Researcher: The target is DNA-directed RNA polymerase subunit Rpo6, from Thermoprotei: MSRISYASLRKITRYELARILAVRALQLSLGAPPLINIDEVKKKDSYHIALEEVRRKILPIVIKRRLPNGEEYIFSLRDLDIDLSGLDHG

The starting minibinder is: DIEEIFKGADDADLEKLLKIVFKHLKEKLGIDEDDFDEGILKKIRIYVAIWMKVFKESGFSEDEIKEFVKAMLEDLEALVKIFIERKKKQ

Modeller: All structures and binding outcomes here are computational predictions, not measurements.

Researcher: Does the first trial, K to A at binder position 7 with W to F at position 51, outperform the starting design?

Modeller: No, they are predicted to perform alike. Binder K7 has no steady contact, while W51 lies against target A18, R19 and A22. The variant cannot be placed confidently, so whether the smaller ring does the same job is unclear. Neither edit is kept.

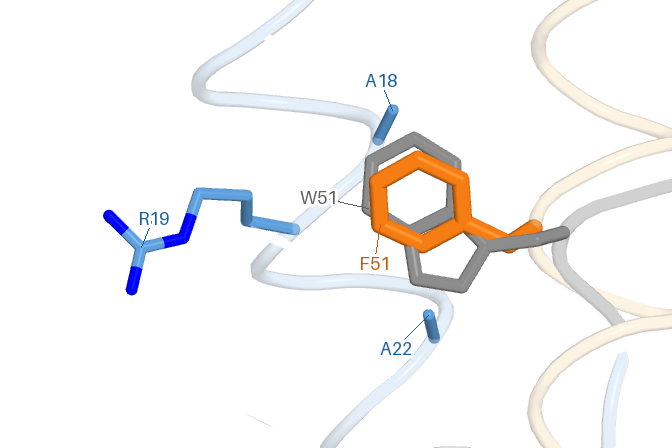
W to F at position 51 beside target A18, R19 and A22, with the old side chain gray, the new one orange and target residues blue. Dashes in these pictures mark polar contacts in a single prediction; the text goes by what most predictions agree on, which may be fewer bonds.

Researcher: Does K to G at position 53 weaken or strengthen the binder's grip?

Modeller: It weakens the predicted grip. Binder K53, in helix 3, rests on target Y47, and the variant has no reliable pose. Glycine removes that side chain and may also loosen the helix.

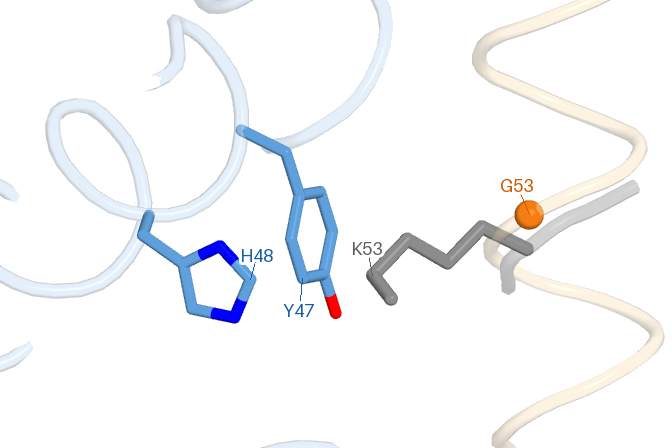
K to G at position 53, near target Y47 and H48.

Researcher: Should I prioritize I to Y at position 5 with F to M at position 83?

Modeller: There is no particular reason to; predicted binding is about the same. Binder I5 touches target Y47 and binder F83 grazes target L26, while neither replacement holds a steady contact. These contacts seem to contribute little here, and the starting design stays.

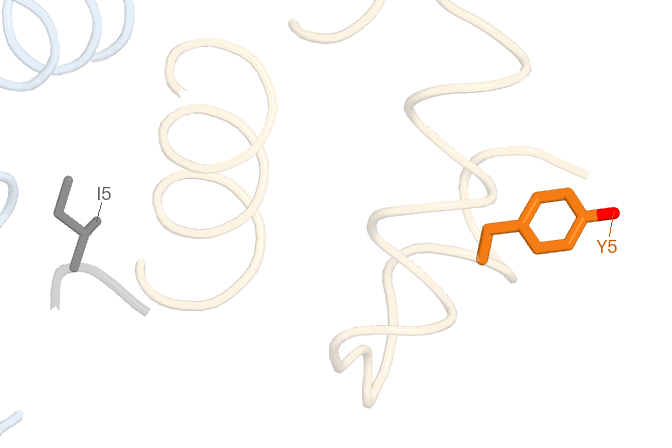
I to Y at position 5, with the old binder laid onto the new pose and no target residue close enough to draw.

Researcher: Does E to G at position 57 with E to Q at position 64 outperform the starting design?

Modeller: Yes, it is predicted to bind better. In a binder loop, E57 brushes target Y47, G86 and H89, whereas G57 brushes R14, S85, G86 and L87. In helix 4, Q64 gives up the salt bridge to target R14 and just reaches target Y15. Binder S58 gains a hydrogen bond to that R14 and binder D75 packs against target R19, though binder Y47 leaves target L26. Glycine may let the loop settle differently, but neither edit is isolated. Both enter the parent sequence, on which new edits are made.

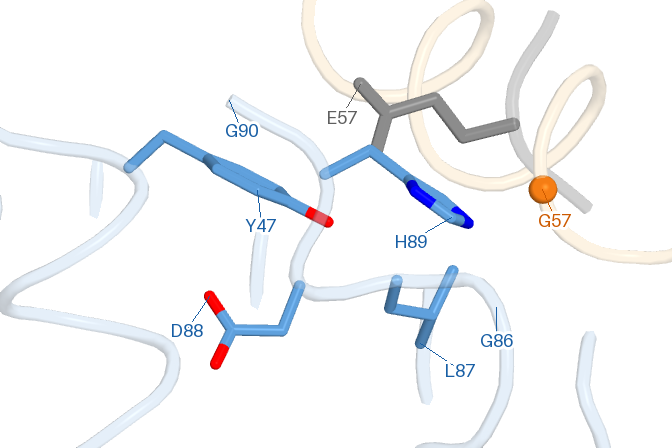
E to G at position 57, with target Y47 and G86 through G90.

Researcher: Is the grip weaker or stronger with I to E at position 5 and D to T at position 75?

Modeller: Far weaker, the model predicts. Binder I5 meets target Y47, and binder D75, in helix 4, forms a salt bridge with target R19. The variant's placement is uncertain. Putting charge at a hydrophobic contact or removing the charge pair could each be responsible.

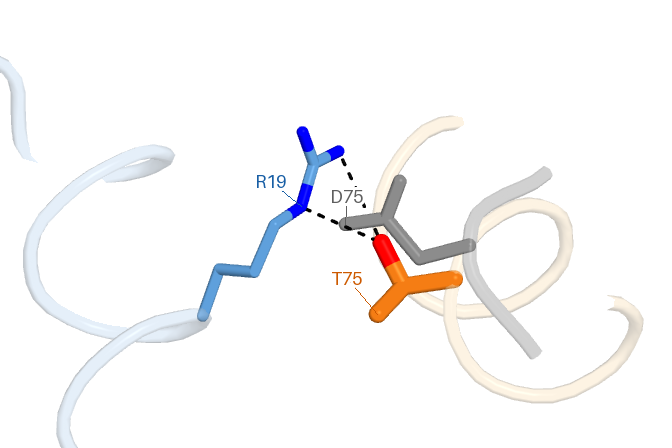
D to T at position 75, beside target R19.

Researcher: Should I prioritize I to V at position 50 with D to L at position 75?

Modeller: No, predicted binding falls sharply, with no dependable pose. Binder I50 reaches from helix 3 to target L21, A22, A25 and Y47. Valine, one carbon smaller, may underfill this hydrophobic patch, but the salt bridge to target R19 is removed too.

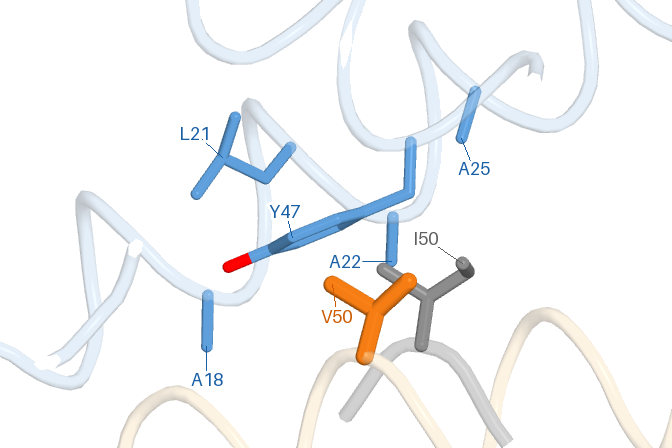
I to V at position 50, among target L21, A22, A25 and Y47.

Researcher: Does I to L at position 46 outperform the parent sequence?

Modeller: Yes, it outperforms in the prediction. This helix 3 side chain moves from target L26 to A25. Leucine branches farther from the backbone and suits helices, so it may fit better over the small alanine. Binder I50 loses target A25 and binder S58 loses its hydrogen bond, so the contacts alone do not explain the gain. L46 is carried forward.

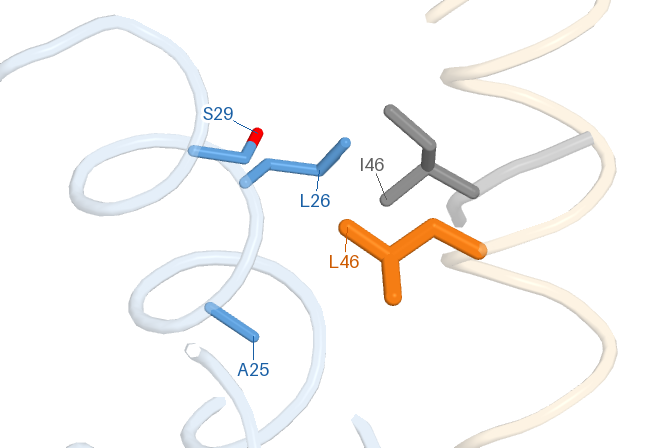
I to L at position 46, near target A25, L26 and S29.

Researcher: Does D to L at position 75, on its own, weaken or strengthen the grip?

Modeller: It greatly weakens the modelled grip. Leucine cannot replace the salt bridge from binder D75 to target R19, and no clear pose emerges. In this parent sequence, that charge pair appears important.

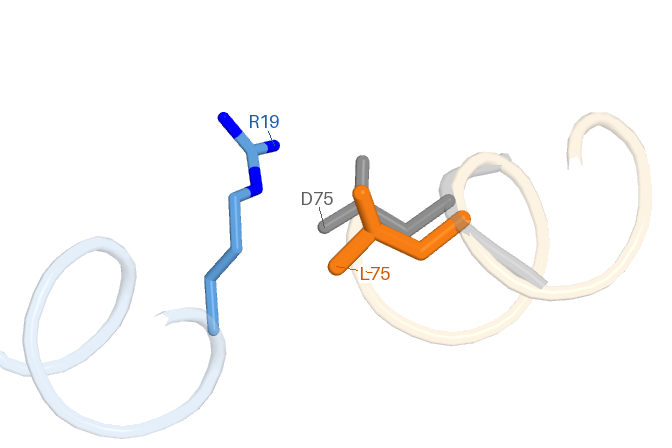
D to L at position 75 beside target R19, with the variant laid onto the earlier design's pose.

Researcher: Is K to M at position 53 with E to D at position 67 worth prioritizing?

Modeller: No, expected binding falls. Binder M53 keeps lysine's contact with target Y47 and adds target L87. Binder D67 grazes target Y15, where E67 has no steady partner. The added contacts do not account for the decline.

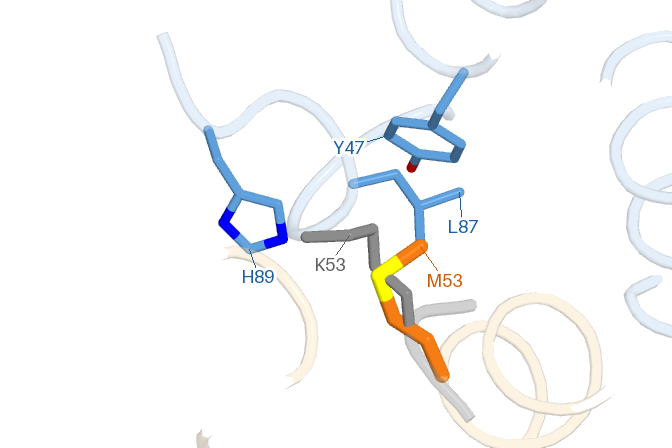
K to M at position 53, with target Y47, L87 and H89.

Researcher: Does I to F at position 50 with V to W at position 54 beat the parent sequence?

Modeller: No, it is predicted to do far worse. Binder I50 sits against target L21, A22 and Y47, and binder V54, a helical turn along, against target R14, A18 and L87. The variant cannot be positioned reliably. Large aromatic rings probably crowd this closely packed face, though either edit could be the cause.

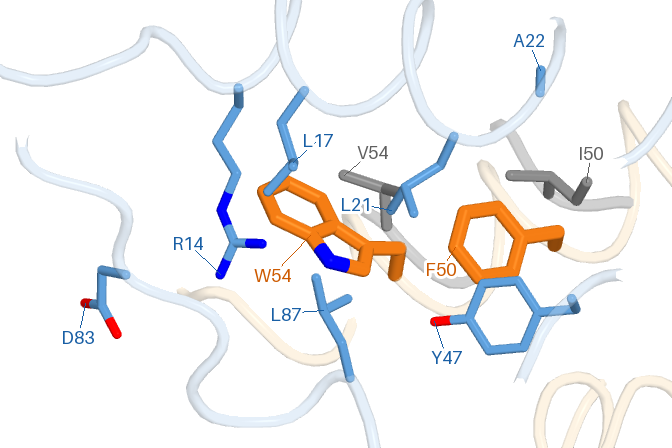
V to W at position 54 and I to F at position 50, laid onto the earlier design's pose near target R14, L21, A22, Y47 and L87.

Researcher: Do L to I at position 46 and I to L at position 50 loosen or tighten the grip?

Modeller: They loosen the predicted grip severely. Binder L46 covers target A25, next to the patch under binder I50, and the swap leaves no trustworthy pose. Overall size and hydrophobicity are unchanged, which suggests that the location of each branch matters.

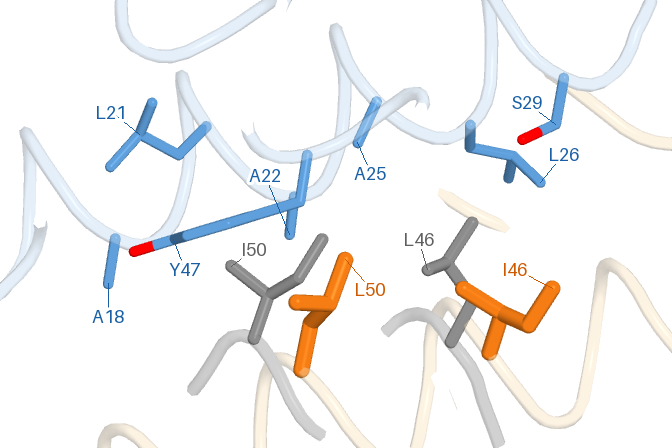
I to L at position 50 and L to I at position 46, with target L21, A22, A25, L26 and Y47.

Researcher: Should I prioritize I to L at position 50 with F to Y at position 60?

Modeller: No, computed binding drops steeply, and the new contacts are uncertain. Leucine changes the shape facing target L21, A22 and Y47, while tyrosine adds a hydroxyl to the binder loop ring that lies on target R14. Either might disturb the fit.

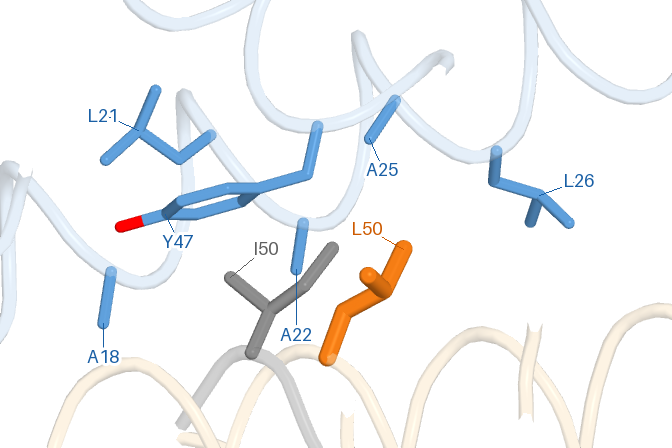
I to L at position 50, among target L21, A22, A25 and Y47.

Researcher: Does V to I at position 54 with F to H at position 60 outperform the parent sequence?

Modeller: No, it underperforms in the model. Binder I54 retains target R14, A18 and L87 and adds L21, but binder H60 loses phenylalanine's contact with target R14. The smaller, more polar ring may cover the arginine less well, although the bulkier I54 could also contribute.

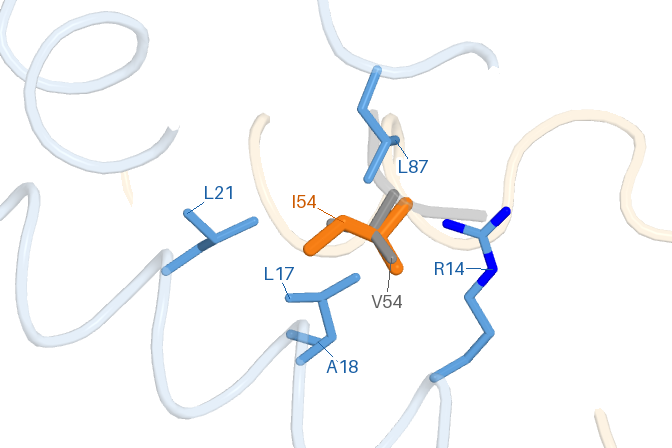
V to I at position 54, with target R14, A18, L21 and L87.

Researcher: Does A to P at position 71 with D to L at position 75 weaken or strengthen the grip?

Modeller: It strengthens the predicted grip. Binder P71 rests on target Y15, as alanine does. Binder L75 trades the salt bridge for packing against target R19, whose long side chain offers a nonpolar stretch, and binder R86 gains target L30. Since L75 alone fares far worse in the same parent sequence, proline makes the difference, perhaps by bending helix 4 so that leucine fits. Both edits are carried forward.

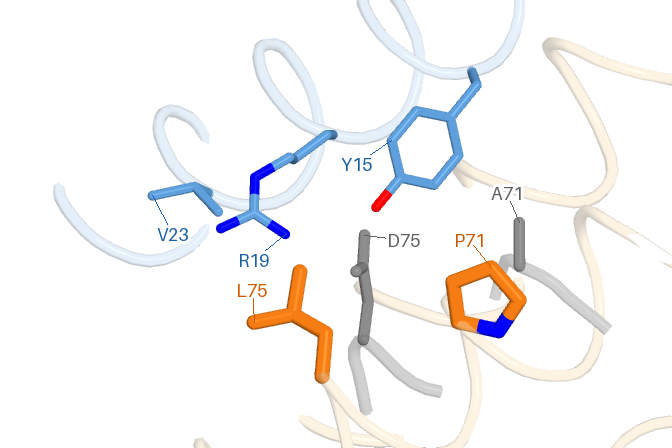
D to L at position 75 and A to P at position 71, near target Y15, R19 and V23.

Researcher: Should K to R at position 42 with W to F at position 51 be a priority?

Modeller: No, predicted binding falls a long way. Neither residue at binder position 42 has a steady contact. Binder F51 keeps tryptophan's partners, target Y15, A18 and R19, and adds A22, so the contacts leave the loss unexplained. F51 is also part of the neutral first trial, so any need for tryptophan may depend on its surroundings.

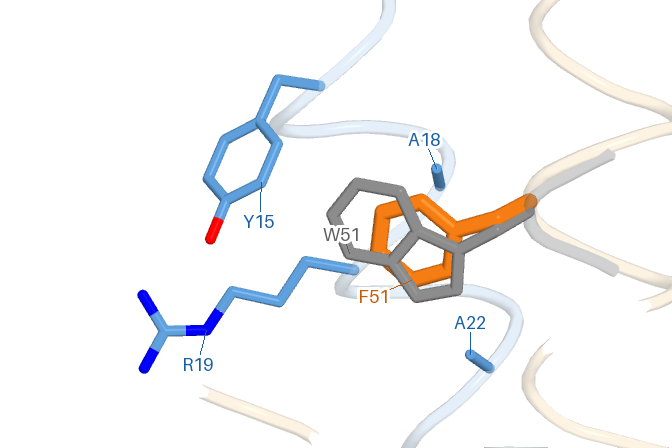
W to F at position 51, with target Y15, A18, R19 and A22.

Researcher: Does K to R at position 42 with I to T at position 50 outperform the parent sequence?

Modeller: No, its predicted binding is far poorer, without a convincing pose. Threonine brings a smaller, polar side chain to where isoleucine meets target L21, A22 and Y47. That is plausibly costly, but binder R42 appears in the previous trial too and cannot be cleared.

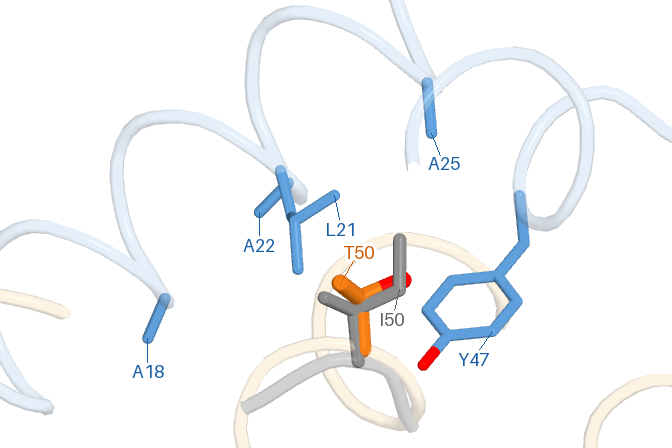
I to T at position 50, among target L21, A22, A25 and Y47.

Researcher: Does L to V at position 46 weaken or strengthen the hold?

Modeller: It weakens the computed hold greatly, and the pose becomes uncertain. Binder L46 reaches target A25. Valine is shorter and, like isoleucine, branches next to the backbone, so leucine's shape seems the best suited of the three.

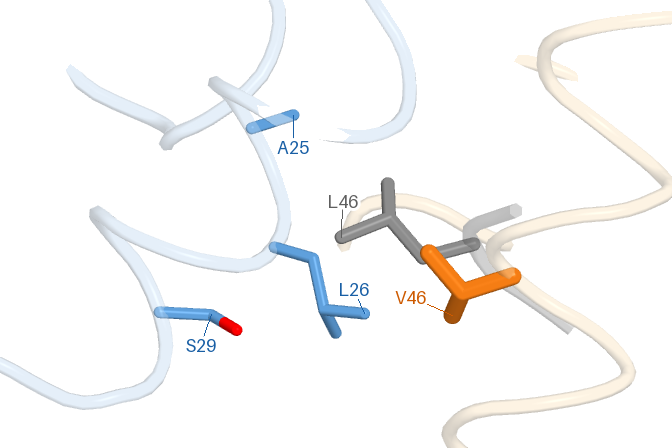
L to V at position 46, near target A25, L26 and S29.

Researcher: Should I prioritize I to L at position 40 with R to A at position 86?

Modeller: No, binding is expected to fall. Binder position 40 has no steady contact either way. Near the end of helix 4, R86 leans on target L30 and alanine does not. That loss is a likely cause, though an effect of L40 within the binder is possible.

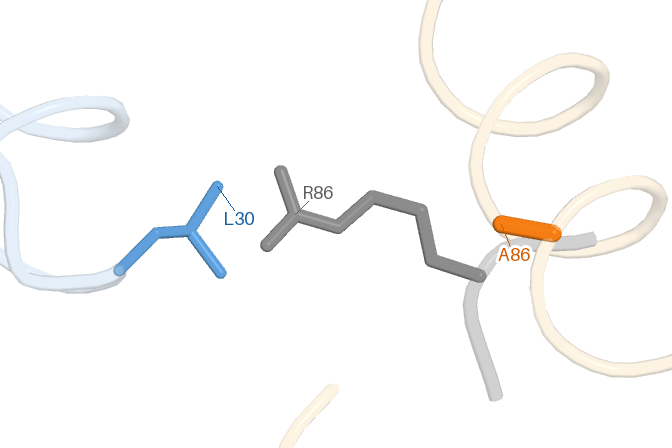
R to A at position 86, beside target L30.

Researcher: Does L to V at position 46 with A to E at position 78 outperform the parent sequence?

Modeller: No, it is predicted to bind far worse, and its placement is unresolved. Binder A78 has no steady contact, while L46 meets target A25. Valine alone already causes a large drop, and glutamate does not rescue it.

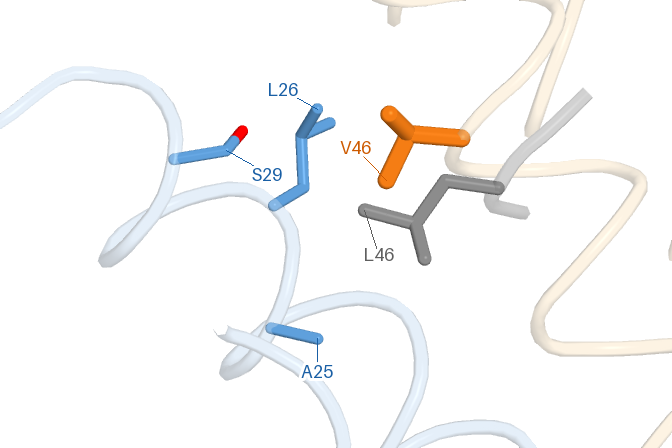
L to V at position 46, with target A25, L26 and S29.

Researcher: Which design is best overall?

Modeller: The one carrying L46, G57, Q64, P71 and L75: DIEEIFKGADDADLEKLLKIVFKHLKEKLGIDEDDFDEGILKKIRLYVAIWMKVFKGSGFSEDQIKEFVKPMLELLEALVKIFIERKKKQ

It is predicted to bind far better than the start, with moderate confidence in its interface.

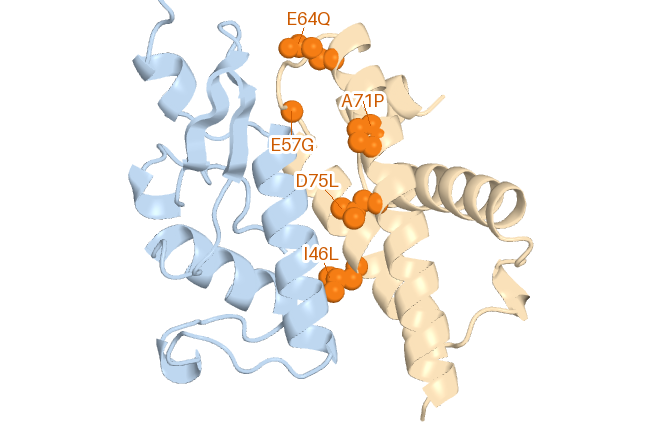
The whole final complex, with the target pale blue, the binder pale orange and side chains that differ from the start as orange spheres.

Researcher: What does this target want from a binder?

Modeller: The predictions favor a closely fitted hydrophobic face on binder helix 3: leucine at 46 over target A25, isoleucine at 50 against target L21, A22 and Y47, and compact valine at 54 by target A18 and L87. Around these, they favor keeping binder W51 over target Y15, A18 and R19, binder K53 on target Y47, binder F60 on target R14 and binder R86 on target L30. Much of that evidence comes from paired edits.

They also favor G57 together with Q64 in the binder. Facing target R19, binder position 75 does well as aspartate, and better as leucine accompanied by P71. The changes to avoid are L75 without that proline, valine at 46, glycine at 53, large rings at 50 and 54 together, and probably even conservative replacements of I50.